# Design review of a nanobody against a PemK/MazF family toxin

The nanobody covers a surface made mostly of loops, including the N-terminus, on a PemK/MazF family toxin from a type II toxin-antitoxin system.

Target sequence: MIFRGAVYEIKALPGARGHEQQGRRCAVIIQSDRFPASTVIVALTSTSAGHAIYRPEIELDGVRTRVLTDQIYTVAPERLGEFKGSLDREELAELDRGLMLKLGLL

Starting nanobody: QLQLVESGGGLVQAGGSLRLSCTASGSYTNAGWFRQGPGKEREFVAYIRSSDGSTYYADSVKGRFTISRDNAKNTLYLQMNSLKSEDTAVYYCAAIARDGYWWLNVWGKGTRVTVSS

Computed backbone of the complex, before any changes:
């Protein structure tokens, strides 16, 4: 399922070179699902990233992590690996605020 | 056009069980269940990955609900055990439809589950 607030591991595609290392990252889907699309827009997460007002904290399986609204990527759907969970209502609202702050929409 | 039809909803007493079905009119890949309680937003319940059959659950239903798929019948199931009043909701089946490299979520119309105390 591809919906806003879904959290996935991001996997290396077969044949990818160089910069897609064995270190997998999780990412949050930030794209609307109201329109057909060929790609998925995501924001990476990190358990070790520094605090910032545009980096909301979320909880995944009891582990706190930050959504990096300053690290937004477009990925092929095939790069979506294991589903890790989804943001609750409050976490999604904080994500929306963080995105608006970082993207200069406030 | 992919269509999803849920069935098996109804009234059940707390602690009881119910099995939901979702029959698809065409091919789909990854699929899941969502629910929307009274006055609440739609929330994730369960998901099954088509490639290896891996399953995922919301924390609120882990250990009580089981998602499964019968590919021969093109049907997705949700077995709901130890039901609580908090499980009262309209339950939606959803799947990813693809047309070439385009994707879109397809949603069923929902089936109502009411858990009475």
């Amino acid at each position: 399922m591809i919906f806003r607030g879904a959290v996935y591991e991001i996997k290396a595609l077969p044949g990818a070179r160089g910069h897609e290392q064995q270190g997998r990252r999780c990412a949050v889907i930030i794209q609307s699902d109201r329109f057909p699309a060929s790609t998925v827009i995501v924001a990476l997460t990190s358990t070790s990233a520094g605090h910032a007002i545009y980096r909301p904290e979320i909880e995944l399986d009891g582990v706190r992590t930050r959504v990096l609204t300053d690290q937004i990527y477009t990925v092929a759907p095939e790069r979506l690996g294991e589903f890790k969970g989804s943001l609750d209502r409050e976490e999604l609202a904080e994500l929306d605020r963080g995105l608006m702050l970082k993207l200069g929409l406030l | 056009q992919l269509q999803l039809v849920e069935s098996g909803g109804g009234l059940v007493q707390a602690g009881g069980s119910l099995r939901l079905s979702c029959t698809a009119s065409g091919s789909y890949t990854n699929a899941g269940w969502f629910r929307q309680g009274p006055g609440k937003e739609r929330e994730f319940v369960a998901y099954i990955r088509s490639s290896d059959g891996s399953t995922y659950y919301a924390d609120s239903v882990k250990g009580r609900f089981t998602i499964s798929r019968d590919n021969a019948k093109n049907t997705l199931y949700l077995q709901m055990n130890s039901l609580k009043s908090e499980d009262t909701a309209v339950y939606y089946c959803a799947a990813i439809a693809r047309d070439g490299y385009w994707w879109l979520n397809v949603w069923g119309k929902g089936t109502r589950v009411t858990v009475s105390s």

All structures and binding effects here come from computation, not experiment. Numbering is sequential along each chain, without an antibody scheme, and every substitution is in the binder.

1. Ala94 to Tyr is predicted to bind worse than the starting design. The substitution puts a large ring at the base of CDR3, the third binding loop. Neither design is reliably placed on the target, so contacts cannot explain the result.

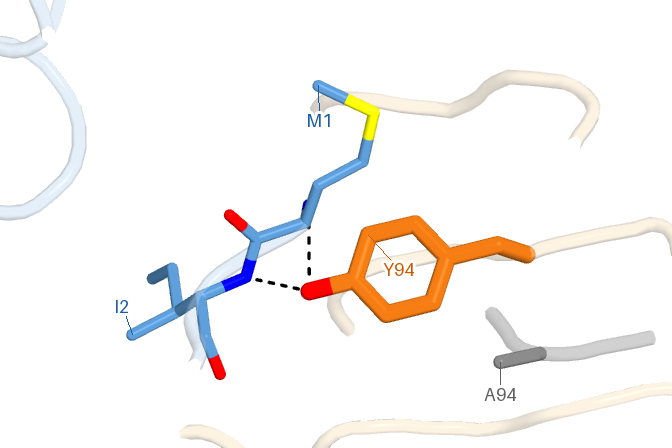
Ala94 to Tyr beside target Met1 and Ile2, with the old side chain gray, the new one orange and target residues blue. Here and below, any dashes link polar atoms that lie close in one sampled model; the text goes by what most predictions agree on, which may be fewer bonds.

2. Tyr101 to Arg, Trp102 to Tyr and Asn105 to Asp are together predicted to be damaging. They add two charges to CDR3 and reduce its aromatic surface. The binding geometry remains uncertain, and no single substitution can be blamed.

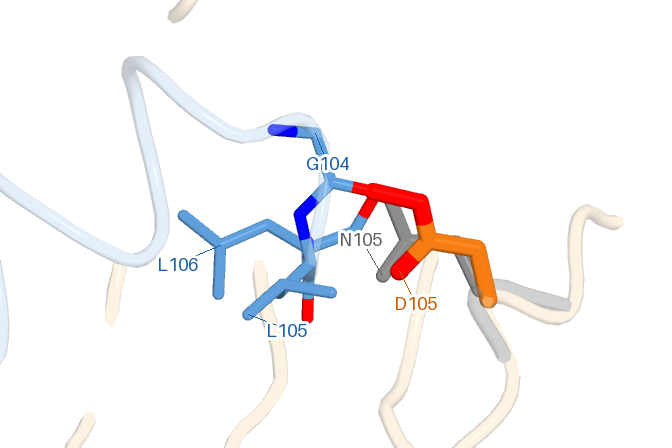
Asn105 to Asp with target Gly104, Leu105 and Leu106, the old binder overlaid on the new pose.

3. With Leu104 to Val, the candidate is predicted to bind worse than the start. Valine keeps this CDR3 position hydrophobic but has less reach. That may matter, though neither model is dependable enough to show it.

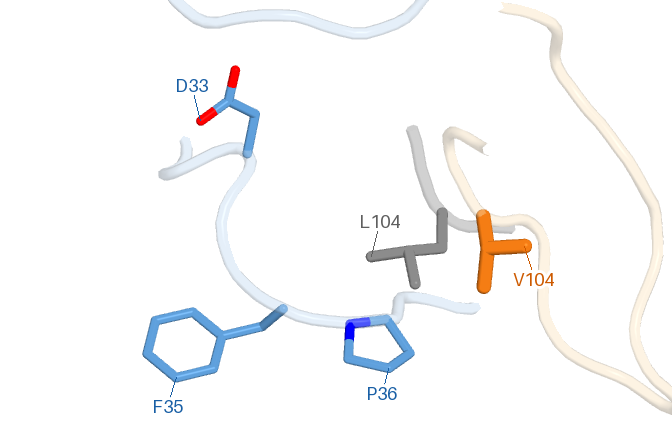
Leu104 to Val with target Asp33, Phe35 and Pro36.

4. Trp103 to Tyr is predicted to be advantageous, and this candidate becomes the current lead. The binder now takes a defined position, with Tyr103 in CDR3 resting against target Ile2, Ser38 and Pro77. The smaller ring may fit between these separate stretches of chain more easily than tryptophan.

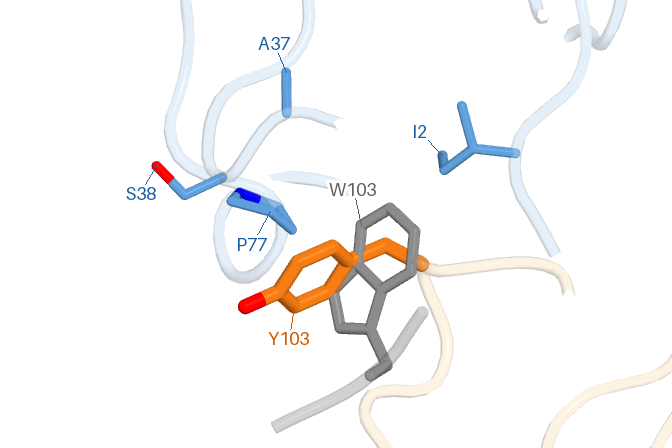
Trp103 to Tyr with target Ile2, Ala37, Ser38 and Pro77, the old binder overlaid on the new pose.

5. Asn30 to Asp, in CDR1, is predicted to bind better and is carried forward. Asparagine only grazes target Met1, whereas aspartate lies against it and hydrogen-bonds to its backbone. A carboxylate plausibly suits the chain's amino end. The gain comes even though binder Trp102 loses its packing and backbone hydrogen bond with the same methionine.

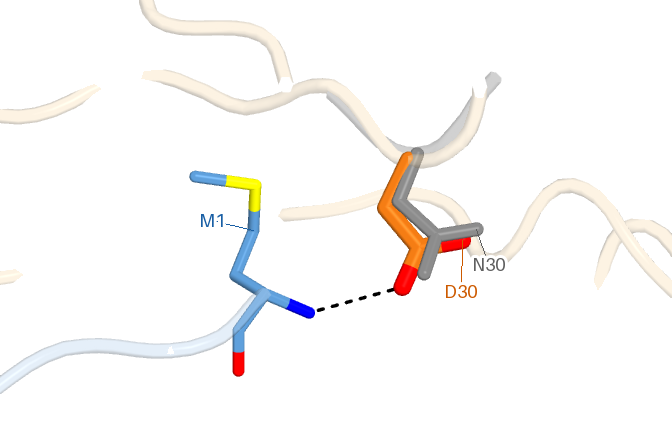
Asn30 to Asp with target Met1, the old binder overlaid on the new pose.

6. Trp102 to Gly is predicted to be severely damaging. In the current lead, this CDR3 tryptophan covers target Pro36, Ala37 and Ser38; with glycine, the binder has no reliable placement. Lost packing and a looser loop are possible causes, at least in this sequence context.

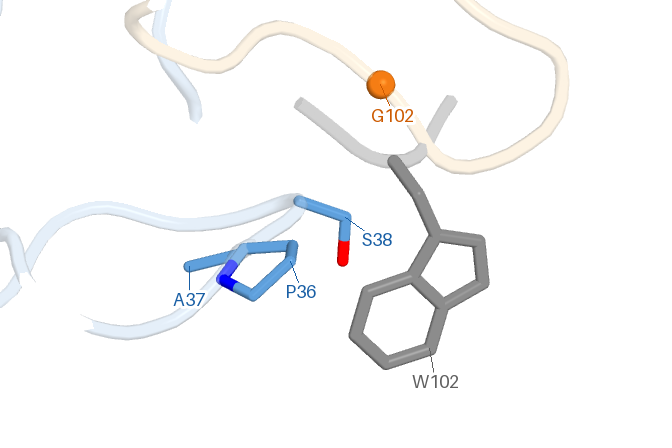
Trp102 to Gly with target Pro36, Ala37 and Ser38.

7. Combining Tyr47 to Gly, Tyr101 to Arg and Trp102 to Gly gives a candidate that is predicted to bind better, and all three are kept. Position 47, just before CDR2, gives up packing against target Met1 and Phe83 and a hydrogen bond to Tyr8. Position 101 loses its light contact with target Ala37 and Ser38, which Gly102 only brushes. Elsewhere, binder Arg49 and Tyr56 gain hydrogen bonds to the backbones of target Leu80 and Met1, respectively. Removing bulk may let the binder settle differently, which could explain why Gly102 is acceptable here but damaging alone. The individual contributions cannot be separated.

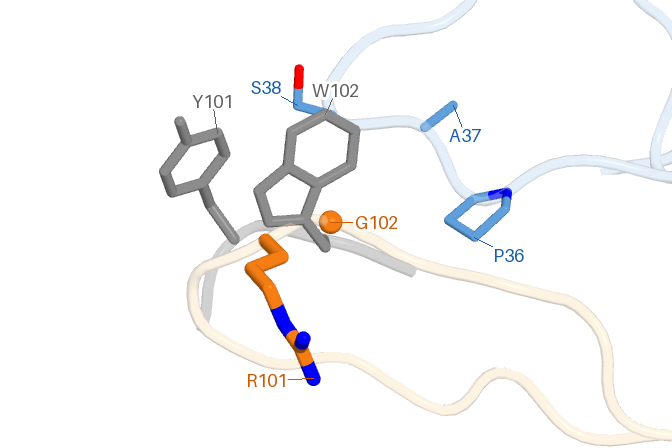
Trp102 to Gly and Tyr101 to Arg with target Pro36, Ala37 and Ser38.

8. Asn105 to Asp is predicted to bind far worse than the current lead. This CDR3 asparagine hydrogen-bonds to the backbone of target Ile2, and with aspartate the complex becomes uncertain. The two are similar in size, so the amide's ability to donate a hydrogen bond may be what matters.

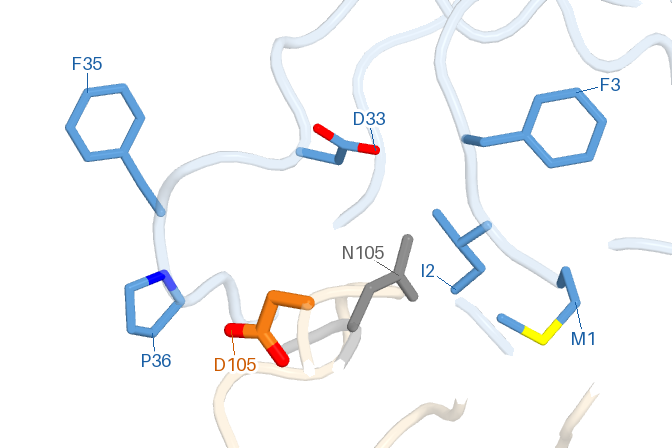
Asn105 to Asp, overlaid on the earlier pose, with target Met1, Ile2, Phe3, Asp33, Phe35 and Pro36.

9. Tyr56 to Arg is predicted to be highly damaging. The tyrosine, at the far edge of CDR2, sits against target Phe83 and hydrogen-bonds to the Met1 backbone. The arginine candidate finds no convincing position, perhaps because a flexible, charged chain cannot replace a flat ring with a hydroxyl at its tip.

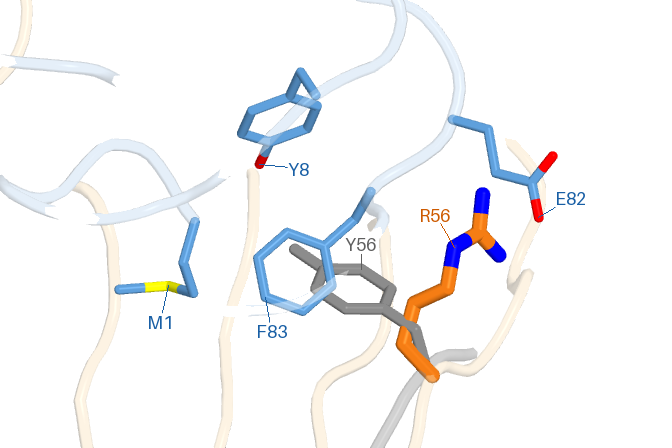
Tyr56 to Arg with target Met1, Tyr8, Glu82 and Phe83.

10. Changing Asn105 to Arg is predicted to make binding much worse. Arginine contacts target Met1 and forms a salt bridge with Asp33, but the hydrogen bond to the Ile2 backbone disappears, and binder Ile96 also loses contact with target Ile2. The new charge pair apparently cannot make up for the close fit of a short amide.

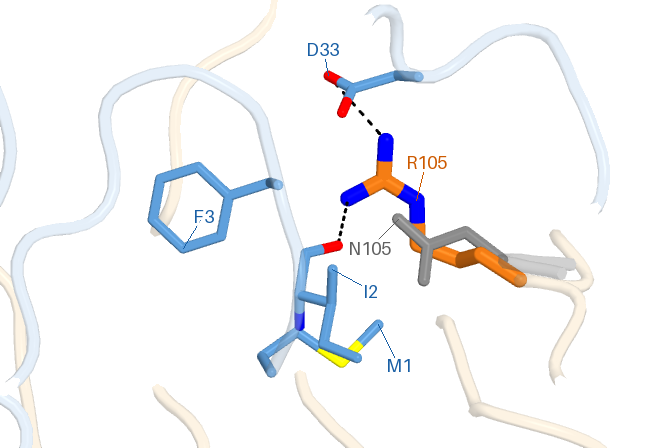
Asn105 to Arg with target Met1, Ile2, Phe3 and Asp33.

11. Leu104 to Asn is predicted to bind far worse. Leucine lies on target Phe35 and Pro36, while asparagine only skims these and Asp33. Binder Ile96 also loses its packing against target Met1 and Ile2. Together with the earlier valine result, this suggests that the patch needs both leucine's hydrophobicity and its reach.

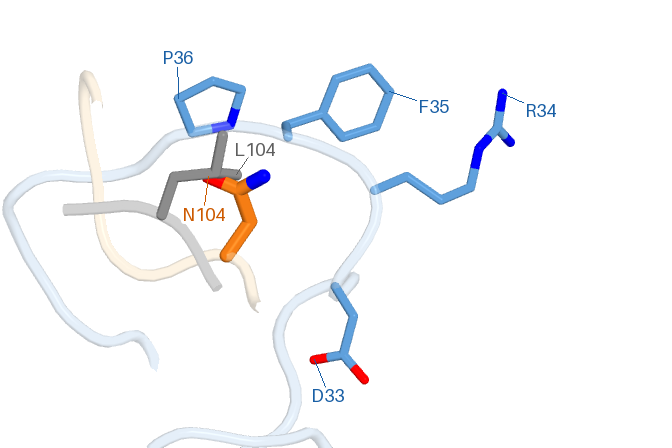
Leu104 to Asn with target Asp33, Arg34, Phe35 and Pro36.

12. For Ala94 to Asp, the prediction is much worse binding. Alanine makes only marginal contact with target Met1, yet aspartate leaves the binder without a settled position. The base of CDR3 may have little room for a larger group, particularly a charged one.

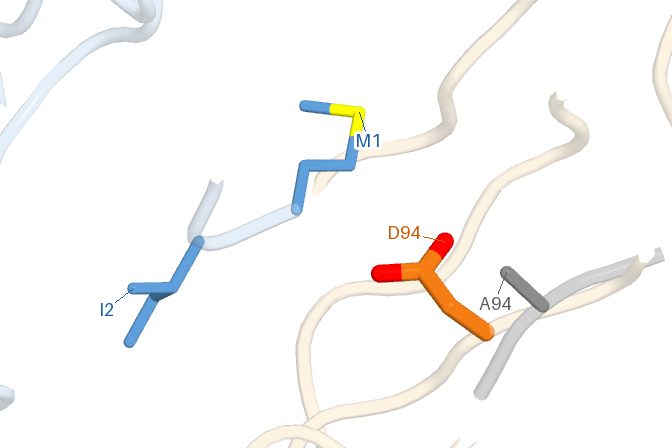
Ala94 to Asp with target Met1 and Ile2.

13. Tyr103 to Phe is predicted to be tolerated, with binding about unchanged, and the current lead keeps tyrosine. Both rings contact target Ile2, Ala37, Ser38, Thr39, Val40 and Pro77, and the backbone-to-backbone hydrogen bond with Ala37 survives. Hydrogen bonds to target Gln31 and the Thr39 backbone are lost, as is the contact between binder Glu41 and target Arg89. The ring therefore seems to matter more than its hydroxyl.

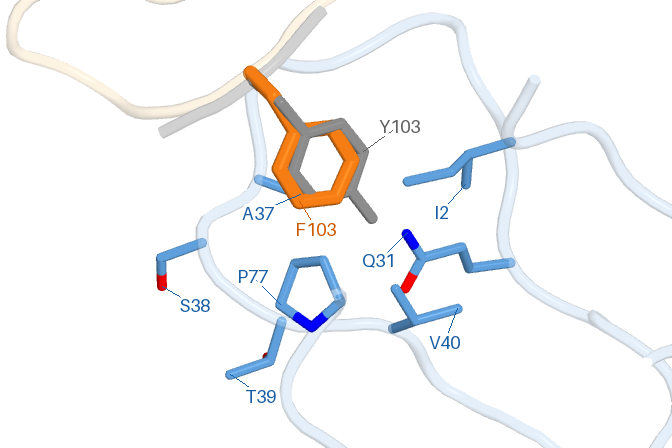
Tyr103 to Phe with target Ile2, Gln31, Ala37 through Val40, and Pro77.

14. Ala94 to Phe is predicted to be strongly damaging. Alanine's slight contact with target Met1 gives way to an uncertain complex. Since tyrosine, aspartate and phenylalanine all fare worse here despite their different chemistry, size is the likeliest common problem.

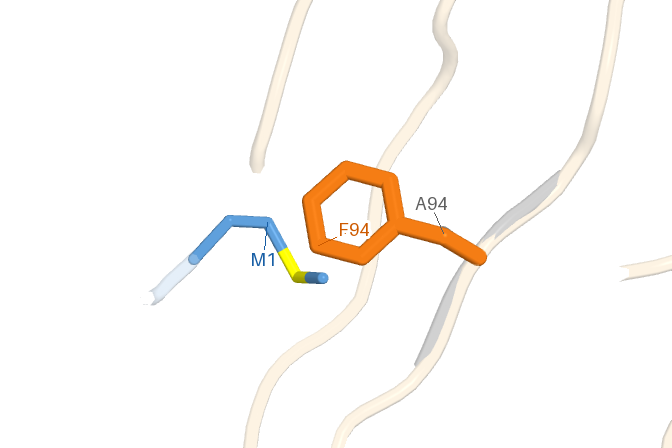
Ala94 to Phe, overlaid on the earlier pose, with target Met1.

15. Gly100 to Tyr is predicted to bind better and joins the current lead. Neither residue makes a consistent contact with the target, so contacts do not explain the gain. Replacing glycine might restrict CDR3 to a useful shape.

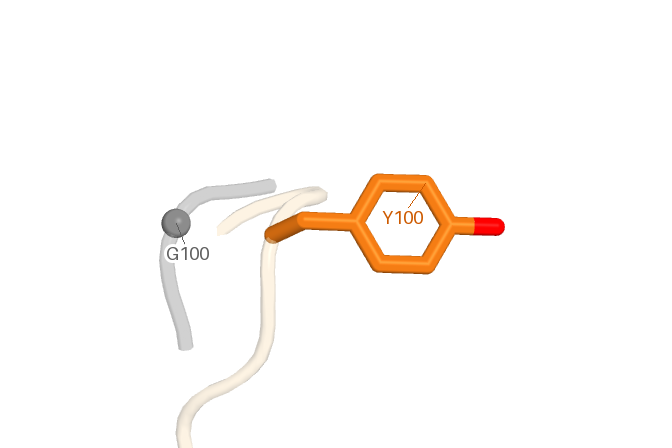
Gly100 to Tyr, the old binder overlaid on the new pose, with no target residue close enough to draw.

16. With Tyr56 to Ile, the candidate is predicted to bind far worse. Isoleucine still meets target Phe83 but cannot make tyrosine's hydrogen bonds to Tyr8 and the Met1 backbone. Binder Asp30 gains a hydrogen bond to that backbone, without offsetting the loss. Hydrophobic contact alone appears insufficient here.

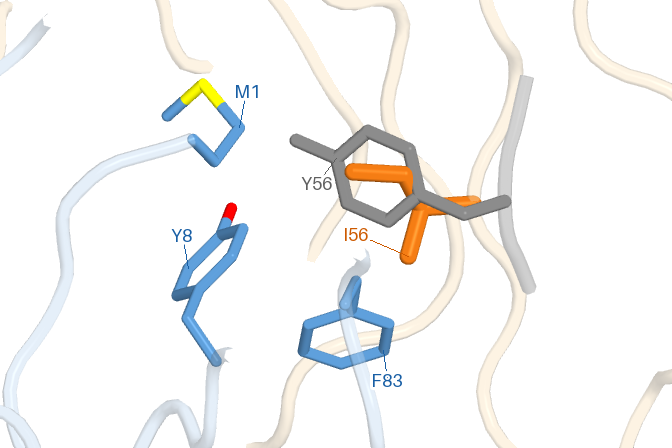
Tyr56 to Ile with target Met1, Tyr8 and Phe83.

The best design is candidate 15, which is predicted to bind far better than the start and has a confidently modelled interface. It carries Asn30 to Asp, Tyr47 to Gly, Gly100 to Tyr, Tyr101 to Arg, Trp102 to Gly and Trp103 to Tyr.

Final sequence: QLQLVESGGGLVQAGGSLRLSCTASGSYTDAGWFRQGPGKEREFVAGIRSSDGSTYYADSVKGRFTISRDNAKNTLYLQMNSLKSEDTAVYYCAAIARDYRGYLNVWGKGTRVTVSS

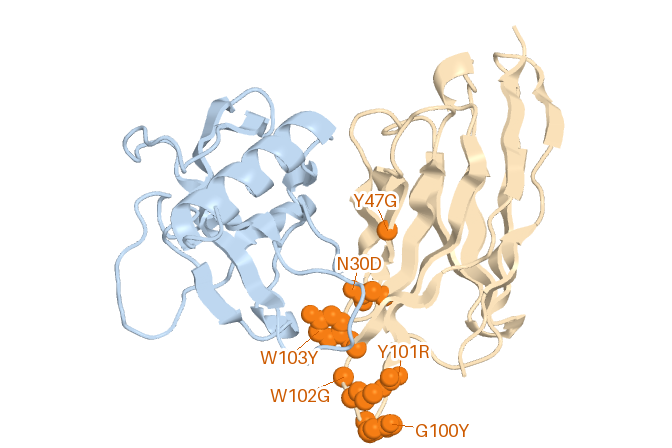
The whole final complex, with the target pale blue, the binder pale orange and side chains that differ from the start as orange spheres.

The predictions favor a binder that surrounds the target's first three residues, here using Asp30, Phe34, Phe44, Tyr56, Ile96 and Asn105. Among these, they prefer aspartate at 30, a hydrogen-bonding aromatic at 56 and a short neutral amide at 105. Alongside, they favor tyrosine or phenylalanine at 103, between target Ile2, Pro77 and the loop around Ser38, and leucine at 104, against target Phe35 and Pro36. Binder Arg49 adds hydrogen bonds to the backbone of target Leu80 and Gly81, though it is never varied. In the binder, Tyr100 is favored for unclear reasons, and Gly47, Arg101 and Gly102 are supported only as a set. The predictions argue against enlarging position 94, putting a charge at 105, using a shorter or polar side chain at 104, or giving up the tyrosine at 56.